Interviewer: What is the starting design, and how does it sit on its target?

Designer: It is a nanobody against a carboxypeptidase regulatory-like domain-containing protein from Bacteroidota. All structures and binding effects here are computed predictions, not measurements.

Interviewer: The target sequence is: MRKMRTLTIILTLATLATFTSCDCVQNVTGTVIDEQTEQPIQNAHVQKENKENDQADTDDKGNFEIMSISGGIFGCPPMTIIVSKEGYESKTLEIDNAQHETIKLQKIE

The starting nanobody is: DVQLQASGGGSVQAGGSLRLSCVASQNISSFDVVGWYRQVPGSQRERVALIFDEITLYAGSVEGRFTISRDNAKNSIYLQMNNLKPEDSAVYYCRAARRKAYWGQGTQVTVSS

Which residues meet?

Designer: Numbering each chain sequentially, the binder's V33 in CDR1 and L50, F52, I55 and L57 in CDR2 cover a largely hydrophobic target patch of V25, M67, S68 and I69. In CDR3, R95 forms a salt bridge with target E65, R99 forms one with target D57, and K100 hydrogen-bonds to target N43. From the framework, Y37 hydrogen-bonds to target E65 and R47 touches target N27. Each variant is compared with the template, the best design so far.

Interviewer: What does F52→W do?

Designer: It is predicted to weaken binding. The binder's F52 rests against target V25, M67, S68 and I69, whereas the tryptophan variant has no reliable placement. The larger ring may be too bulky here.

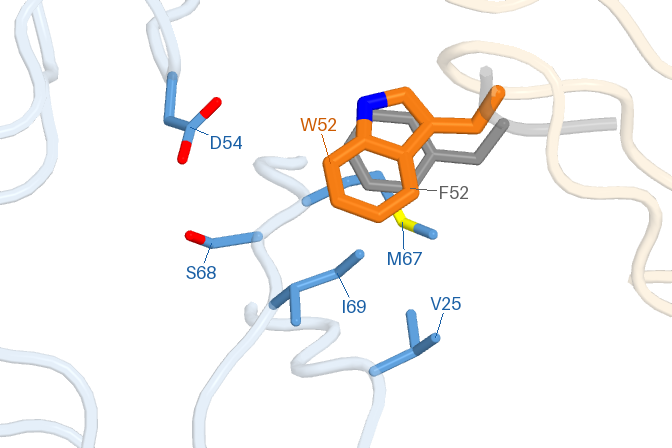
F52→W beside target V25, M67, S68 and I69, with the old side chain gray, the new one orange and target residues blue. In every panel, a dashed line is a polar contact in that particular model; some don't hold up in repeat predictions, and the text doesn't count them.

Interviewer: And R95→L, in CDR3?

Designer: Predicted binding is reduced. Leucine cannot replace arginine's salt bridge to target E65, and the docking becomes uncertain. That acid probably needs a positive partner.

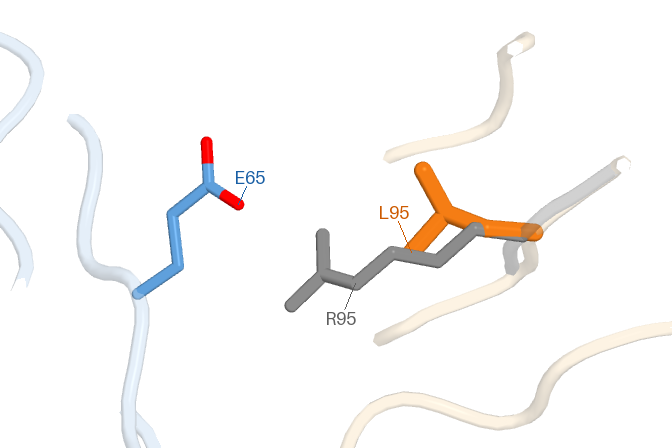
R95→L near target E65, overlaid on the template's pose.

Interviewer: How about L57→F/R99→L?

Designer: The pair is predicted to diminish binding sharply. In the template, L57 touches target V25, while R99 lies along target H45, Q55 and D57, holding D57 by both a salt bridge and a backbone hydrogen bond. Leucine gives up that charge, but with two mutations and no dependable pose, neither can be singled out.

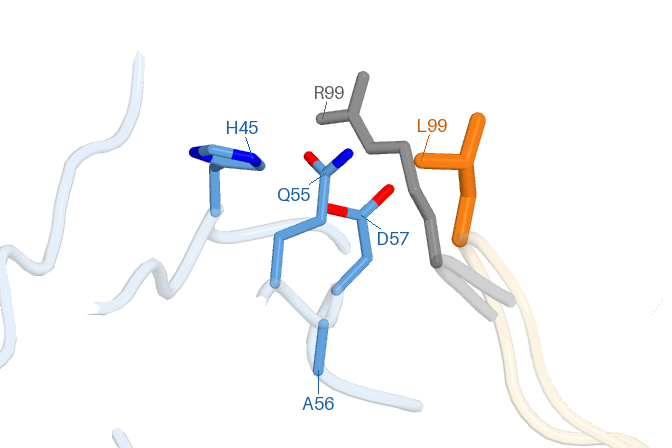
R99→L near target H45, Q55, A56 and D57, overlaid on the template's pose.

Interviewer: What happens with L50→I?

Designer: Predicted binding is essentially unchanged. Both isomers lean on target M67, so this hydrophobic contact seems to tolerate either shape. The template keeps leucine.

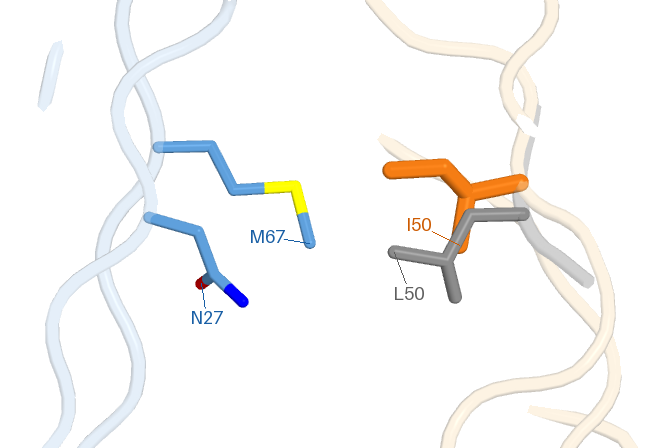
L50→I beside target N27 and M67.

Interviewer: What about F52→W/I55→R/L57→V?

Designer: That is expected to hurt badly. All three original residues touch target V25, and the first two also reach I69. The variant has no trustworthy pose. Tryptophan is already unfavorable alone, but the shares of the other two mutations are unknown.

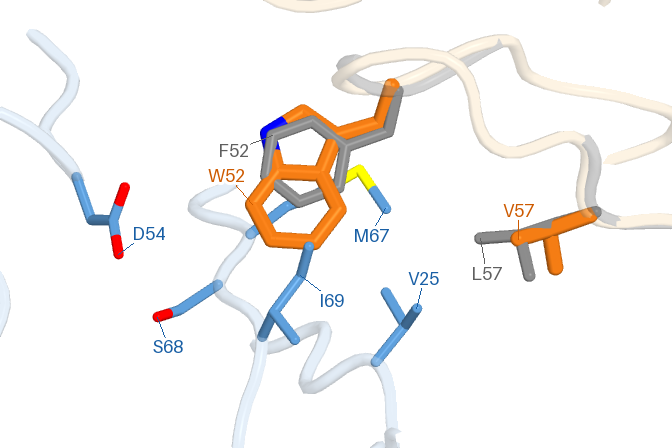
F52→W and L57→V near target V25, M67, S68 and I69, overlaid on the template's pose.

Interviewer: And F52→L/L57→F/R95→K?

Designer: Predicted binding is greatly improved, and this becomes the template. The binder's L52 retains target V25, S68 and I69. F57 spreads over target D23, C24, V25 and I69, where leucine reached only V25, and K95 preserves the salt bridge to E65. The binder's R47 and L50 also gain contact with V25, although I55 loses it, Y37 loses its hydrogen bond, and binder D53 now sits near the like-charged target D54. Moving the aromatic ring from 52 to 57 may fit the patch better, but no mutation is isolated.

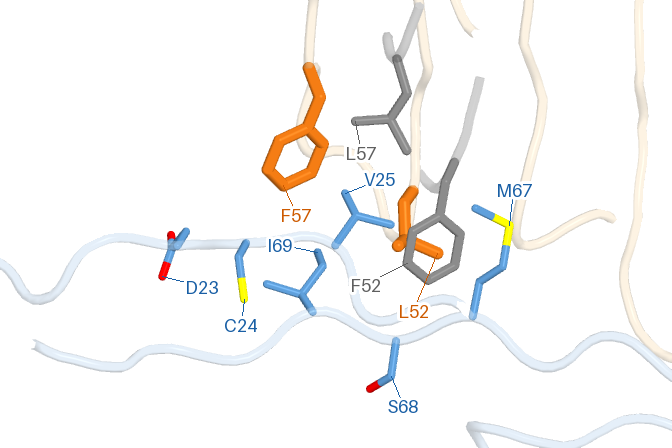
F52→L and L57→F beside target D23, C24, V25, M67, S68 and I69.

Interviewer: What does D53→K/R99→L do?

Designer: It is predicted to boost binding, so both mutations are carried forward. The binder's K53 replaces a likely repulsion with a salt bridge to target D54, and hydrogen-bonds to the backbone of target N53. L99 loses arginine's salt bridge to target D57 and hydrogen bond to Q55, yet lies against Q55, A56 and D57 and keeps the backbone bond. The charge reversal plausibly drives the gain, though the pair cannot establish that.

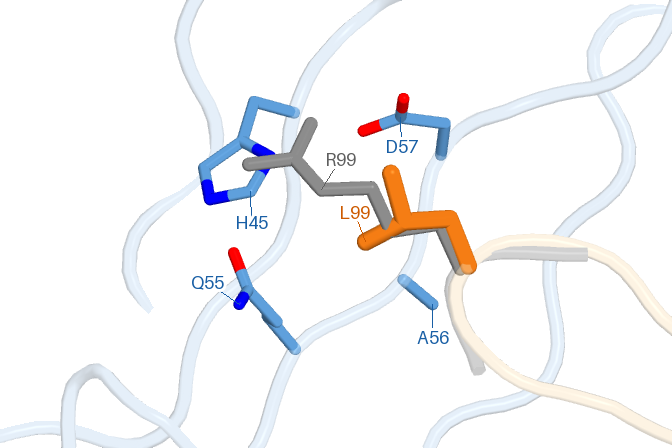
R99→L beside target H45, Q55, A56 and D57.

Interviewer: How does A101→I fare?

Designer: Predicted binding is strongly reduced. The binder's A101 only grazes target E65, and with isoleucine the complex has no convincing arrangement. A bulky branched group may crowd the region around the E65 salt bridge.

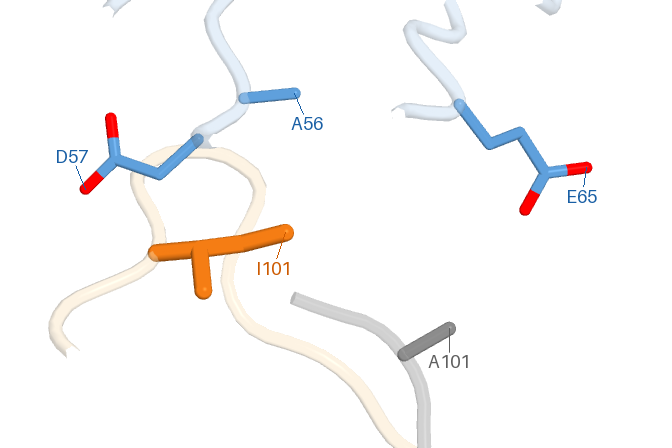
A101→I near target A56, D57 and E65, overlaid on the template's pose.

Interviewer: And D32→S, in CDR1?

Designer: It is predicted to weaken binding considerably. The binder's D32 just brushes target N53, and serine makes no lasting contact. Meanwhile K53 loses its hydrogen bond to the target backbone, and L99 loses target A56. Such a slight direct contact hardly explains the drop; the aspartate may help position the neighboring loops.

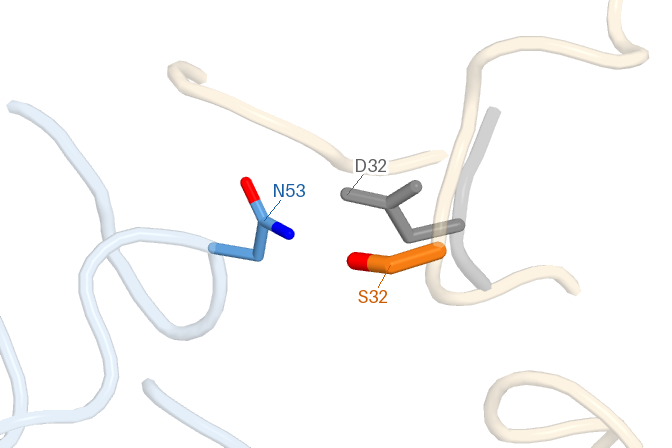
D32→S beside target N53.

Interviewer: What about I55→R by itself?

Designer: This is predicted to strengthen binding, and it joins the template. Isoleucine touches only target I69. Arginine keeps that contact and also reaches target D23, forming a salt bridge. Its long stem and charged tip seem suited to a spot where hydrophobic surface borders an acid. The earlier triple containing it was therefore a poor guide to its effect here.

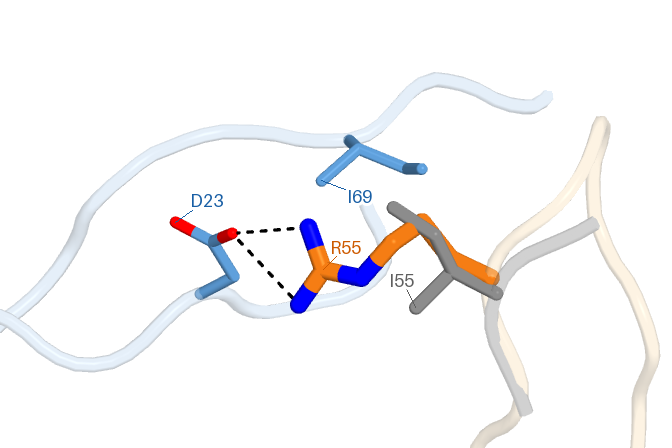
I55→R beside target D23 and I69.

Interviewer: What comes of L52→I/K100→T?

Designer: Predicted binding is much reduced. In the current template, L52 sits against target M67, S68 and I69, while K100 hydrogen-bonds to target N43 and touches D57. The variant cannot be placed with confidence. Isoleucine's earlier branch may fit poorly, or threonine may be too short to reach N43.

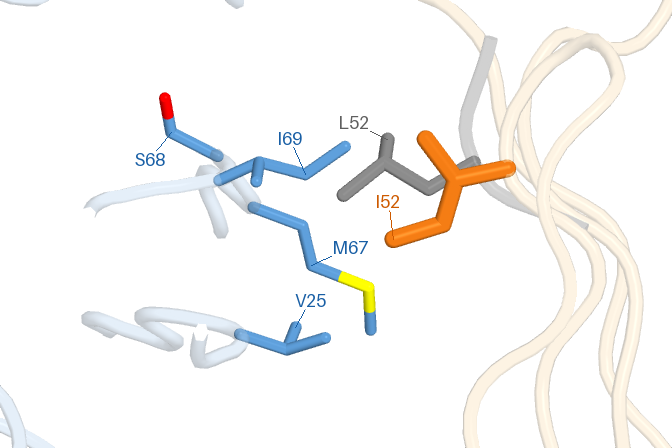
L52→I beside target V25, M67, S68 and I69.

Interviewer: And L52→Y/R55→S/L99→W?

Designer: The combination is expected to hurt severely, and leaves the binding mode unresolved. It removes the charge that pairs with target D23 and puts large rings where leucines meet target M67 and A56. Lost attraction and crowding could both contribute.

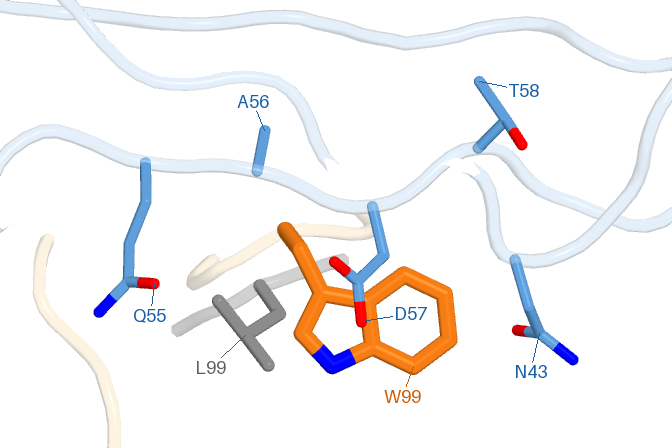
L99→W near target N43, Q55, A56, D57 and T58, overlaid on the template's pose.

Interviewer: How about L52→A/R55→A/K100→L?

Designer: It is predicted to diminish binding greatly, with no clear pose. The alanines offer little to cover target I69, and the new side chains can supply neither the salt bridge to D23 nor the hydrogen bond to N43. These losses cannot be ranked.

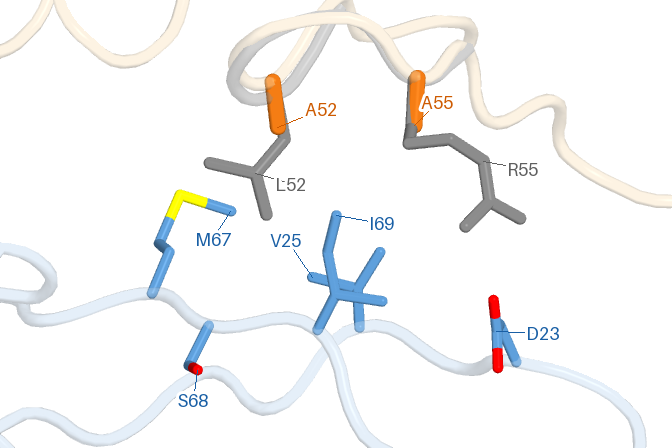
L52→A and R55→A near target D23, V25, M67, S68 and I69, overlaid on the template's pose.

Interviewer: What does R55→K/F57→E do?

Designer: Predicted binding is steeply reduced, and the placement is unreliable. Lysine could in principle still pair with target D23. Glutamate, however, replaces the ring covering target V25 and I69 with a negative charge near that acid. It is the likelier cause, though the two are not separated.

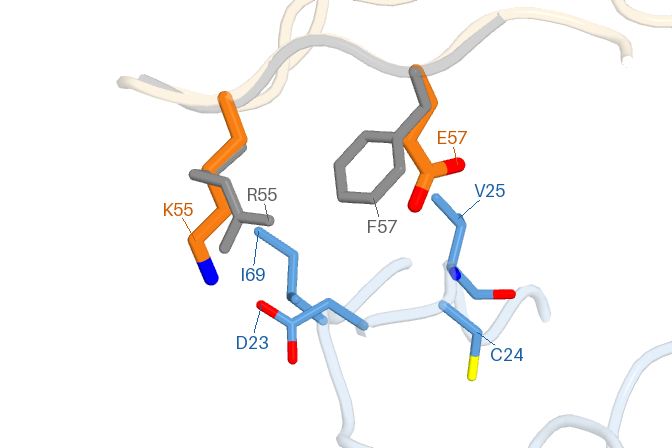
R55→K and F57→E near target D23, C24, V25 and I69, overlaid on the template's pose.

Interviewer: And R55→S alone?

Designer: It is predicted to weaken binding drastically, leaving no credible pose. Serine lacks both the charge for target D23 and the length to cover I69. Isoleucine, though uncharged, supports a pose, so the packing probably matters as well as the salt bridge.

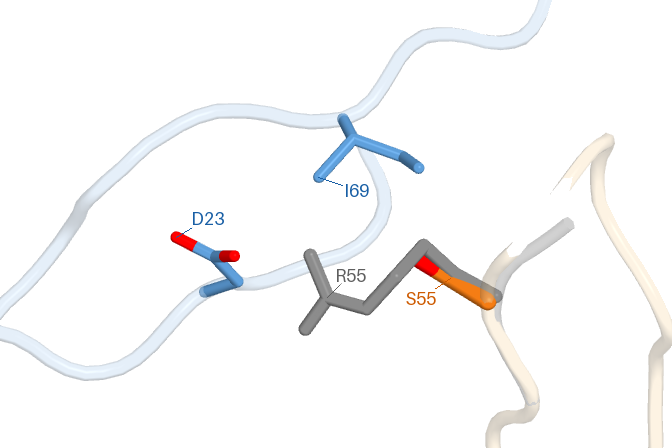
R55→S near target D23 and I69, overlaid on the template's pose.

Interviewer: What about V33→Y/L99→Y?

Designer: The pair is expected to hurt. The binder's Y33 keeps valine's contact with target M67 and adds a hydrogen bond to E65, while K53 gains contact with target I69. Y99 retains target Q55, D57 and the backbone bond but loses A56. The contacts do not clearly explain the decline, and the template stands.

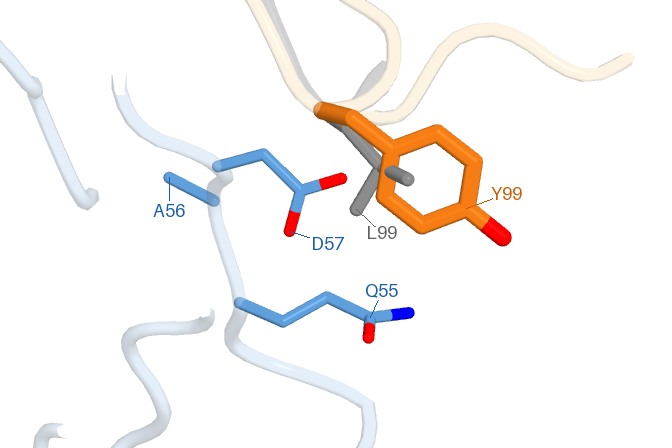
L99→Y beside target Q55, A56 and D57.

Interviewer: Which design is best overall?

Designer: The one carrying F52→L/D53→K/I55→R/L57→F/R95→K/R99→L. Its predicted binding is greatly improved over the start, and its modelled interface is confident. Its sequence is: DVQLQASGGGSVQAGGSLRLSCVASQNISSFDVVGWYRQVPGSQRERVALILKERTFYAGSVEGRFTISRDNAKNSIYLQMNNLKPEDSAVYYCKAARLKAYWGQGTQVTVSS

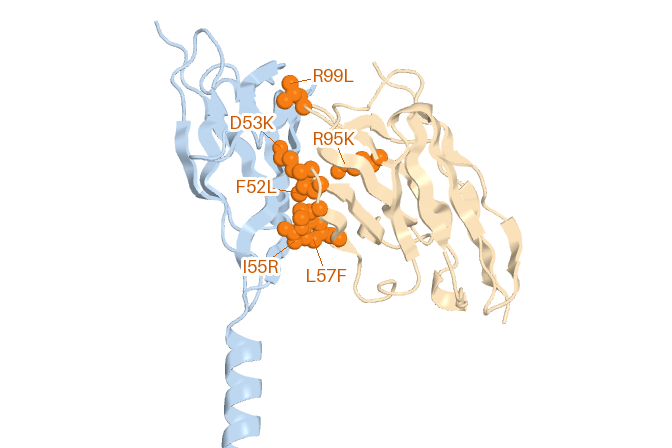
The whole final complex, with the target pale blue, the binder pale orange and side chains that differ from the start as orange spheres.

Interviewer: What does this target want from a binder?

Designer: The predictions favor hydrophobic cover for target V25, M67 and I69, supplied by the binder's V33, leucine or isoleucine at 50, L52 and F57. Around that patch they favor positive side chains facing the target's acids: binder K53 for D54, R55 for D23 and K95 for E65. In CDR3, binder L99 lies along target Q55 to D57 with a backbone hydrogen bond, and K100 reaches target N43.

They also favor keeping the binder's D32 and small A101, despite their slight contacts. They argue against tryptophan at 52, serine at 55 and leucine at 95. Less certainly, since these appear only in combinations, they discourage an acid at 57, large rings at 99 and replacing the lysine at 100.